# A nanobody against a DUF934 protein, position by position

The surface this nanobody covers is made mostly of loops, with a few residues from helices and a strand. It offers aromatic and charged side chains along with exposed backbone. The target is a DUF934 domain-containing protein from Rhodobacterales.

Target sequence: MTQIVTSAGFTPDKFADAPLVSLAEYQGTGALLMSLEDEISEVAGHFDTLNLIVVPFPKSADGRGFSIARSLRELGFSGYLRARGHVLVDQFRAALRCGFDDVEISGEQAQRNPEAQWRAVPFDQSYQTRITNRDARP

Starting nanobody (VHH): QGQLVESGGGLVQPGGSLRLSCADAGSDFRYWNMAWYRQAPGKERELVARIGFDGSTEYADFVKGRFTISRDNAKSTLYLQMNSLKPEDTAMYYCAREQKYGNRPLYWGQGTRVTVSA

This is the structural model for those sequences.
Amino acid sequence: MTQIVTSAGFTPDKFADAPLVSLAEYQGTGALLMSLEDEISEVAGHFDTLNLIVVPFPKSADGRGFSIARSLRELGFSGYLRARGHVLVDQFRAALRCGFDDVEISGEQAQRNPEAQWRAVPFDQSYQTRITNRDARP
Amino acid sequence: QGQLVESGGGLVQPGGSLRLSCADAGSDFRYWNMAWYRQAPGKERELVARIGFDGSTEYADFVKGRFTISRDNAKSTLYLQMNSLKPEDTAMYYCAREQKYGNRPLYWGQGTRVTVSA
């Protein structure tokens, strides 16, 4: 069992039943599970049909997921963006600042790092905060 | 293909009611935020109502109390119940899919016409 973590704490997975497909298998519906090697420009070609993009974190030391999230948001992805895998509590603020809406962690990690630790992370610079605090952008 | 098809429009007298439907052929309907927009001749499209995939709703100021947006995920269908219709409600009504941010439609249906006249 995995656990979804948001700025509000642990939440049910609103996308639990969503089929995830790779970029190569994406056919204009559903949610995308990215590879860290996917071309961002190719993913951007699908932004109008994607409601969820999941970016993998195979190791906590692997920073590519953060760069990918920033790039997706800068290119205009306005859907739901999830970091899945080895994301530490210390990385949670950075993930939100990069544009992730939530983080999906293992049940084992949720036991080691209970909800209170994630809720204690201060943030005022999430993607959602930046959007709501600014005028409409193109 | 995620085509949206509106139906249920027609001619109605002031004070009457109509129920609009929007069928979505896509299998991922329940994961989209959905909205109704309208466009009167010579005017820009404007939001009427939106409903999130979590069931949350938002209504434009001009329709609160008269219109109700709803969805049936089992039937992949979006609805707009329109009561107490006024001549000012005469417009082409469009179903739309929306993403979480940006507050703009990504896909439109072809629309269904509503005419309110004596």

All structures and binding effects here come from computation, not from experiment. Residues are numbered sequentially along each chain rather than by an antibody scheme. Each variant is built on the best design so far and compared with it.

## CDR1 and CDR3 across the site

The first variant combines Y31W in CDR1 with L106V in CDR3, and it ranks far better than the start. Binder Y31 lies against target F15, D17 and A18 and hydrogen-bonds to the backbone of D17 and A18. Tryptophan gives up those bonds but extends the packing to target P19, while its own backbone still bonds to target N51. Valine at 106 touches target D48 as leucine does, and binder R30 loses its salt bridge to target D17.

The larger ring plausibly suits this loop, but the variant cannot tell us how the mutations share the gain. Both are carried forward.

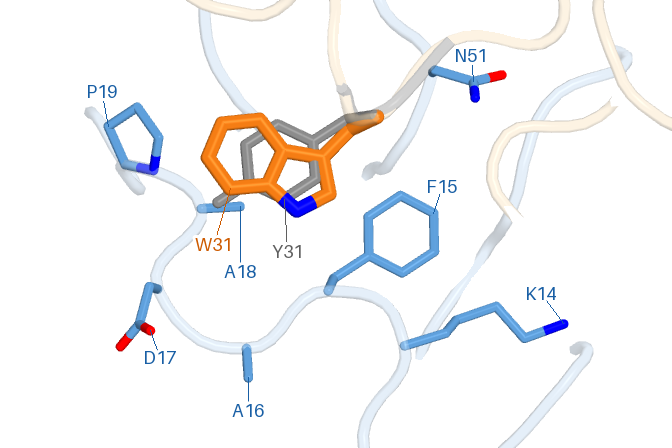
Y31W beside target F15, D17, A18 and P19, with the old side chain in gray, the new one in orange and target residues in blue. Throughout, dashed lines are the polar contacts of just the one model drawn; the text goes by what most predictions agree on, which may be fewer bonds.

Q99K, in CDR3, is predicted to be very damaging. Binder Q99 hydrogen-bonds to the backbone of target F47, L50 and S78 and rests against S78 and G79. With lysine, the calculation finds no reliable placement for the binder. A neutral amide can both donate and accept hydrogen bonds, whereas lysine is longer, charged and only a donor, so it probably cannot match these backbone groups.

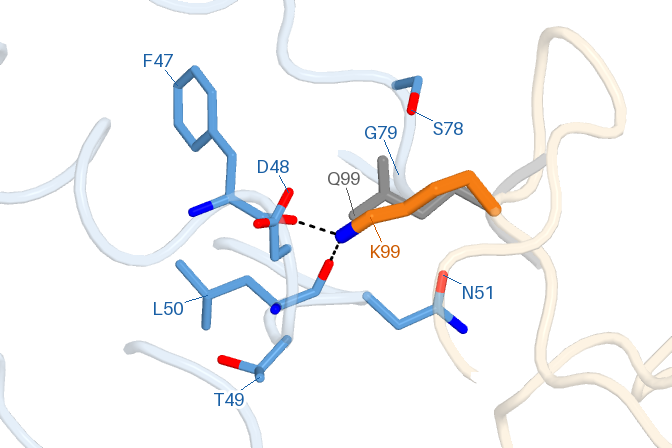
Q99K among target F47, L50, S78 and G79.

The predicted effect of Y101I is positive, and the mutation joins the best design so far. Binder Y101 contacts target R73, S78, D101, Y127, Q128 and I131, with a hydrogen bond to the target's D101. Isoleucine retains only the packing against R73 and S78 and the backbone-to-backbone bond with S78. The tyrosine's wider reach thus appears dispensable, although the contacts do not explain why losing it helps.

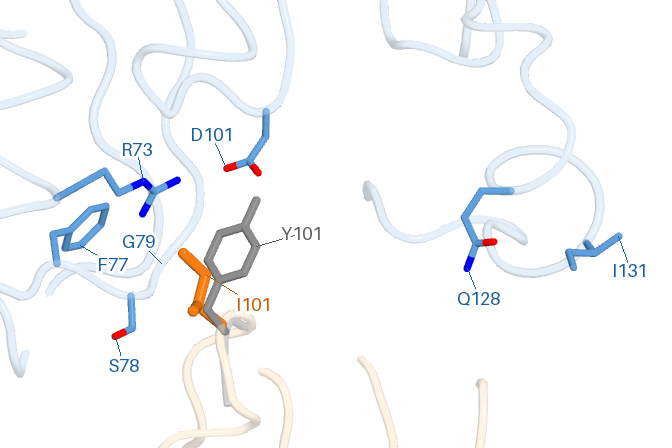
Y101I with target R73, S78, D101, Q128 and I131.

E98A ranks far worse, so the glutamate stays. Binder E98 only grazes target N51, yet the alanine variant has no dependable binding geometry. So slight a contact does not account for the result. The glutamate may help hold CDR3 in shape, though that is conjecture.

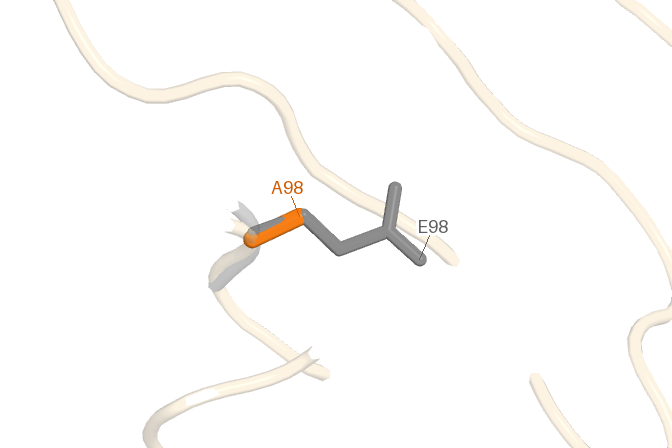
E98A laid onto the earlier design's pose, with no target residue near enough to draw.

## Around target T29 and D48

With D28E in CDR1, the nanobody is expected to be a weaker binder, and the mutation is dropped. Either acid sits against target T29 and hydrogen-bonds to the backbone of G30, and the variant even adds a contact between binder Q1 and target T49. The contacts leave the loss unexplained, though a longer, more flexible side chain may cost more to hold in place.

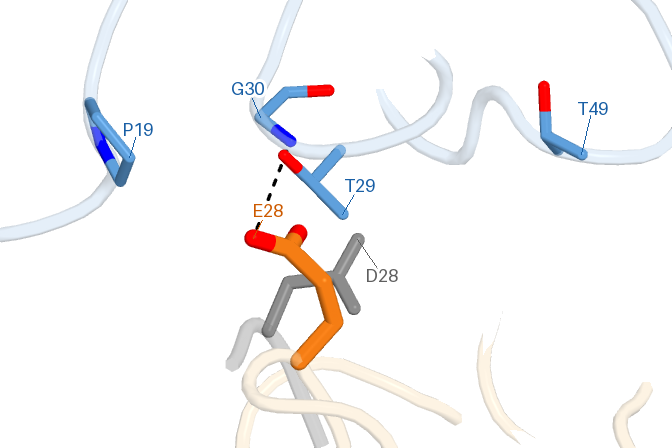
D28E next to target T29 and G30.

The calculation strongly disfavors R104Q in CDR3. Binder R104 forms a salt bridge with target D48 and a hydrogen bond with target S78. Glutamine is still polar, but it is shorter and uncharged, and the modelled complex becomes uncertain. This suggests that the position needs arginine's charge, its reach or both.

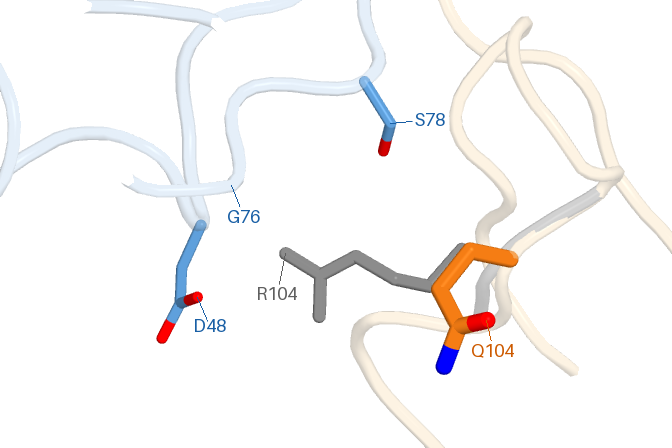
R104Q near target D48, G76 and S78.

## Around target S78 and Y80

Pairing F53G in CDR2 with K100D in CDR3 has a large negative predicted effect. Binder F53 covers target K14, F15 and Y80. Binder K100 pairs its backbone with that of target S78, lies along G79 and Y80, and forms a salt bridge with target D101.

The double mutant cannot be placed with confidence. Glycine removes a packing side chain, and aspartate would put a negative charge near the target's D101. Either could be responsible, and neither is kept.

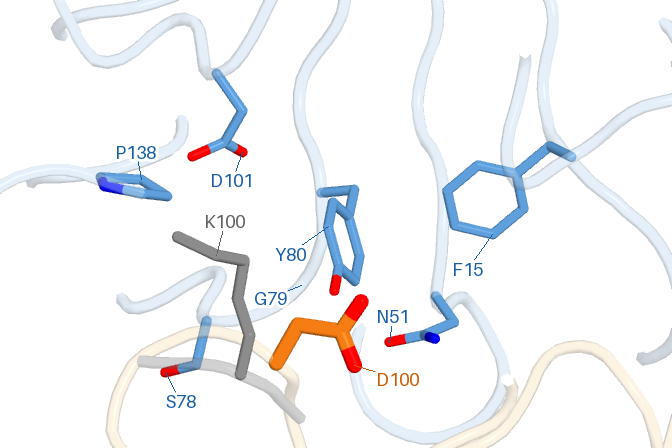
K100D laid onto the earlier design's pose, near target S78, G79, Y80 and D101.

R104L ranks far worse than the best design so far. Leucine still touches target S78, but it makes neither the hydrogen bond to that residue nor the salt bridge to target D48. A polar and a nonpolar replacement have now both fared badly, which points to the charged arginine head as the useful feature.

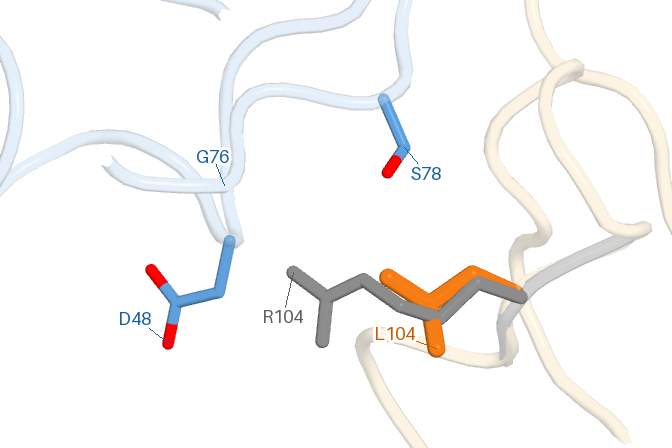
R104L with target D48, G76 and S78.

## The surface from target D48 to N51

W32N, in CDR1, is expected to give a much weaker binder. The binder's W32 spreads over target T49, L50 and N51. Asparagine holds no consistent contact with the target, and the nanobody settles in a different pose. The broad indole ring therefore seems to help set how the binder sits.

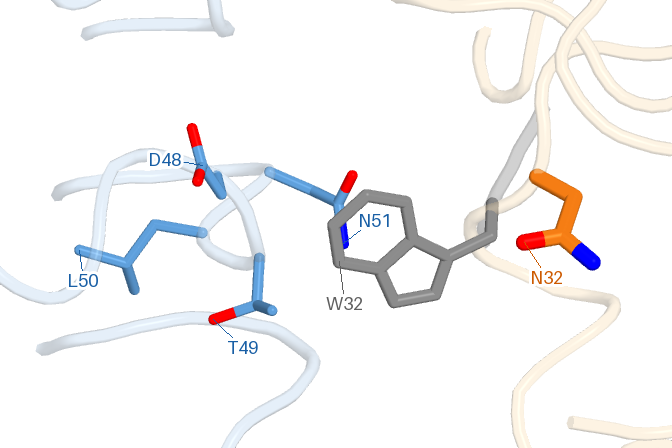
W32N beside target T49, L50 and N51.

Together, W32F and F53I are strongly disfavored, and the pair is set aside. Phenylalanine at 32 touches target G30 and N51 but no longer T49 or L50. Isoleucine at 53 keeps the same target partners, K14, F15 and Y80. Elsewhere, binder R104 loses its hydrogen bond to target S78. The altered packing casts suspicion on position 32, but this variant alone cannot separate the mutations.

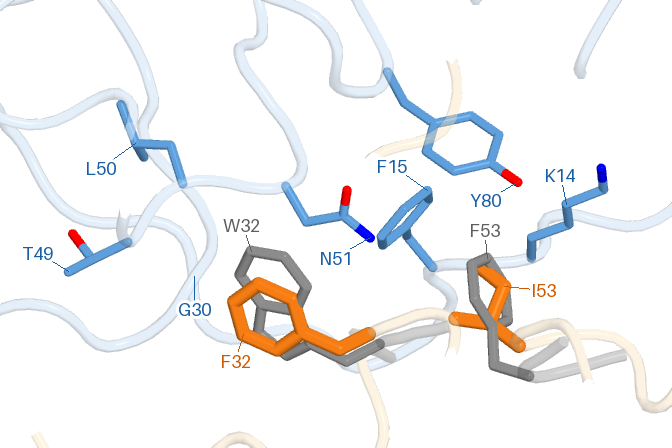
W32F and F53I with target K14, F15, G30, T49, L50, N51 and Y80.

V106L, which restores the starting residue, is predicted to be highly damaging. Binder V106 rests against target D48, and with leucine no trustworthy arrangement of the complex emerges. This isolates half of the first variant and shows that valine matters, at least in the present background. Its compact, branched shape may fit better beside D48, but leucine also touches that residue in the starting design, so the contacts do not settle the reason.

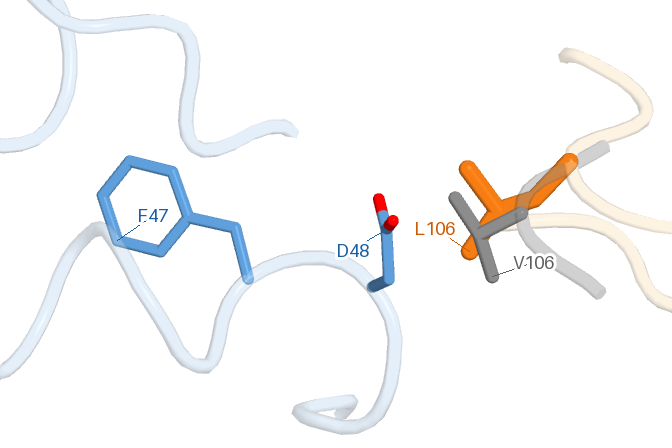
V106L next to target F47 and D48.

## The target's K14 to P19 loop and the backbone near L50

W31E ranks far worse. Binder W31 lies across target F15, D17, A18 and P19, while the glutamate variant yields no reliable pose. Glutamate lacks the flat nonpolar face of the ring and would bring a like charge close to target D17, both plausible costs.

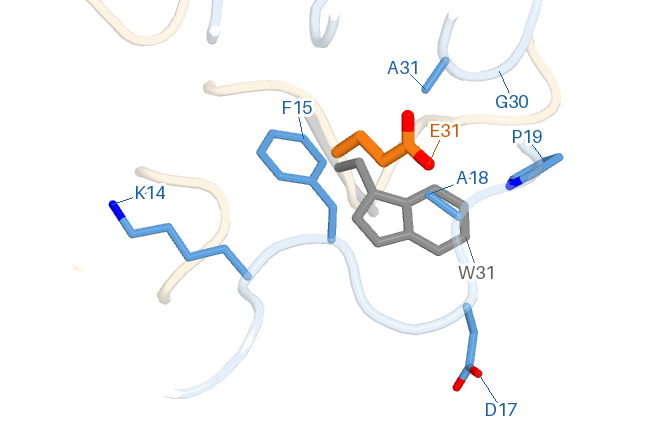
W31E laid onto the earlier design's pose, by target F15, D17, A18 and P19.

Q99K comes up again, now with isoleucine at binder position 101, and its predicted effect is again strongly negative. Glutamine's bonds to the backbone of target F47, L50 and S78 give way to a complex too uncertain to interpret. The same result in both backgrounds supports the idea that lysine is a poor match for this site.

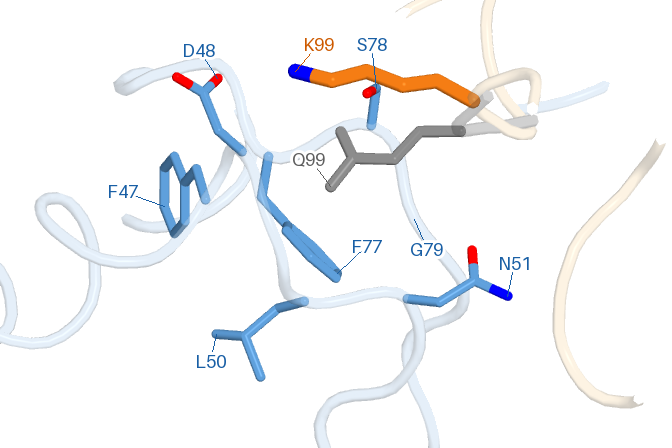
Q99K with target F47, L50, F77, S78 and G79.

The calculation heavily disfavors W31N. Tryptophan's packing from target F15 to P19 is exchanged for a small amide, and the binder's position is left in doubt. Asparagine is neutral, so repulsion cannot explain both losses at this position. What it shares with glutamate is the absence of a large ring, which tyrosine and tryptophan both supply.

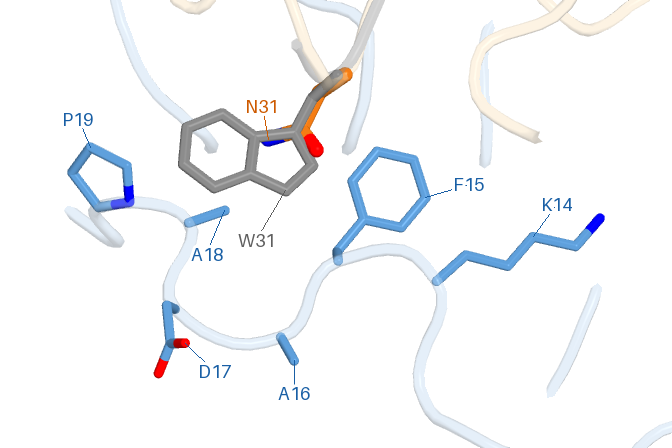
W31N laid onto the earlier design's pose, along target K14 to P19.

F53I on its own is predicted to be advantageous, and it is carried forward. Isoleucine meets target K14, F15 and Y80 just as phenylalanine does, and the differences appear elsewhere. Binder W31 gains a hydrogen bond to the backbone of target A16, binder N33 gains one to target Y80, and binder D54 comes against target K14. Binder Q99 loses its bond to the backbone of target S78.

A smaller hydrophobic side chain may let its neighbors settle closer to the target. The result also implicates W32F, alone or in combination, in the poor ranking of the earlier pair.

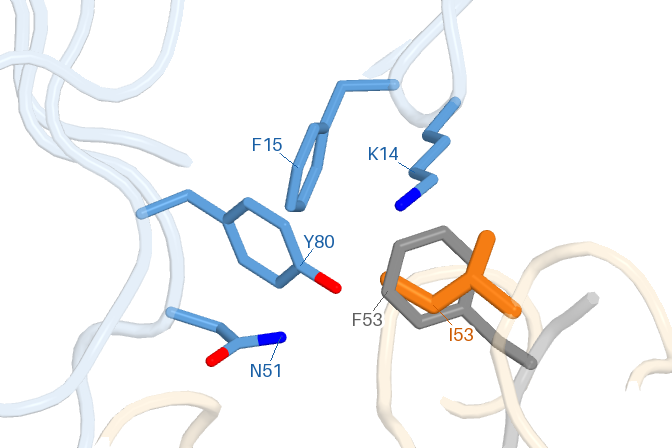
F53I among target K14, F15, N51 and Y80.

## Target T29 and the stretch from F47 to N51

D28Y is predicted to be tolerated, ranking about level with the best design so far, which keeps its aspartate. Binder D28 touches target T29 and bonds to the backbone of G30. Tyrosine trades that bond for wider packing over target A18, P19, T29, G30 and A31, while binder D54 loses contact with target K14. The gains and losses may roughly cancel. Since glutamate ranks worse here and tyrosine does not, fit seems to matter more than charge.

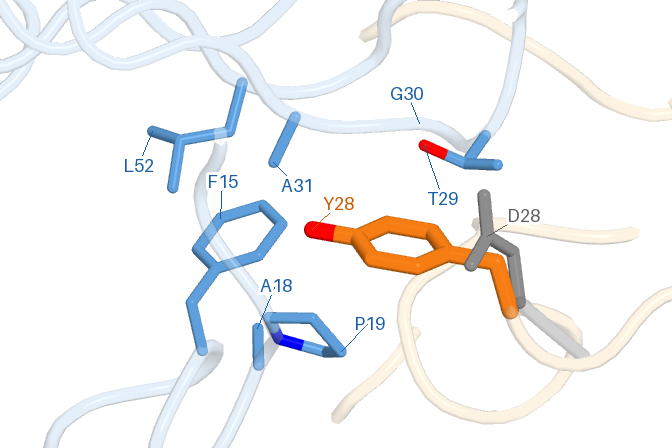
D28Y beside target A18, P19, T29, G30 and A31.

A variant carrying W32F and Q99N is expected to be a far weaker binder and is not kept. Before the change, binder W32 covers target T49, L50 and N51, and binder Q99 bonds to the backbone of target F47 and L50. Afterwards there is no convincing pose. Each mutation preserves the class of side chain while shrinking it, so lost reach is a reasonable inference, but their separate shares are unknown.

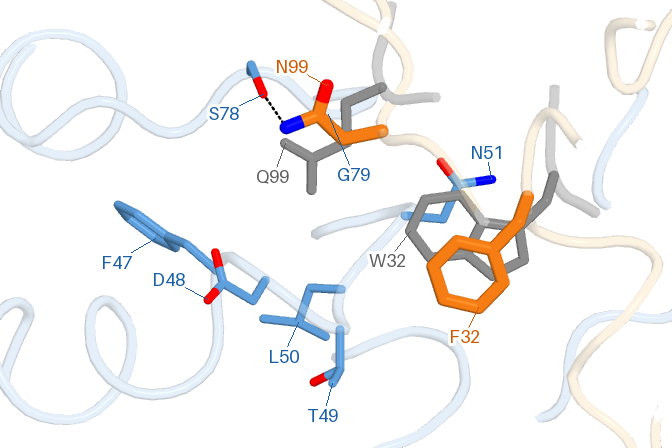
W32F and Q99N with target F47, T49, L50, N51, S78 and G79.

## The whole interface

The best design overall carries Y31W, F53I, Y101I and L106V. It ranks far better than the start, and its interface is predicted with confidence.

Final sequence: QGQLVESGGGLVQPGGSLRLSCADAGSDFRWWNMAWYRQAPGKERELVARIGIDGSTEYADFVKGRFTISRDNAKSTLYLQMNSLKPEDTAMYYCAREQKIGNRPVYWGQGTRVTVSA

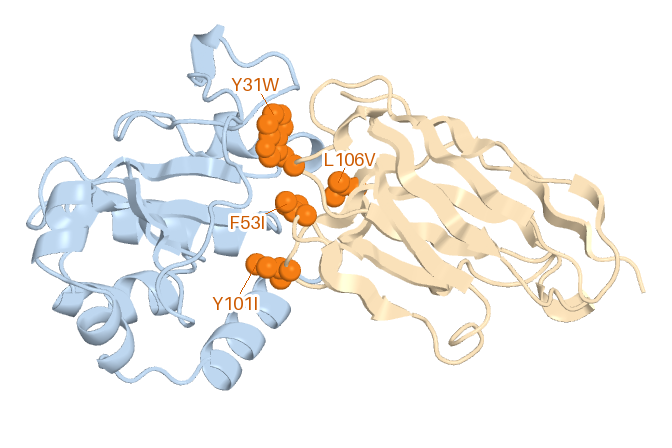
The final complex, with the target in pale blue, the binder in pale orange and the side chains that differ from the start as orange spheres.

In CDR1 and CDR2, the predictions favor packing side chains of the appropriate size. Tryptophan at binder position 31 covers the target loop from F15 to P19, and tryptophan at 32 covers target T49 to N51. At 53, isoleucine is preferred to phenylalanine against target K14, F15 and Y80. Position 28 accepts aspartate or tyrosine near target T29.

In CDR3, they favor glutamine at 99 for the backbone of target F47 and L50, arginine at 104 for target D48 and S78, and compact branched residues at 101 (isoleucine) and 106 (valine). The binder backbone at 100 and 101 pairs with target S78. Lysine at 100 complements target D101, though it is never varied alone, and glutamate at 98 is worth keeping despite its minimal contact.

The predictions argue against replacing either tryptophan with a smaller polar residue, putting lysine at 99, removing the charge at 98 or 104, and lengthening 28 to glutamate or 106 to leucine. On this surface, even a chemically conservative mutation can carry a large predicted cost.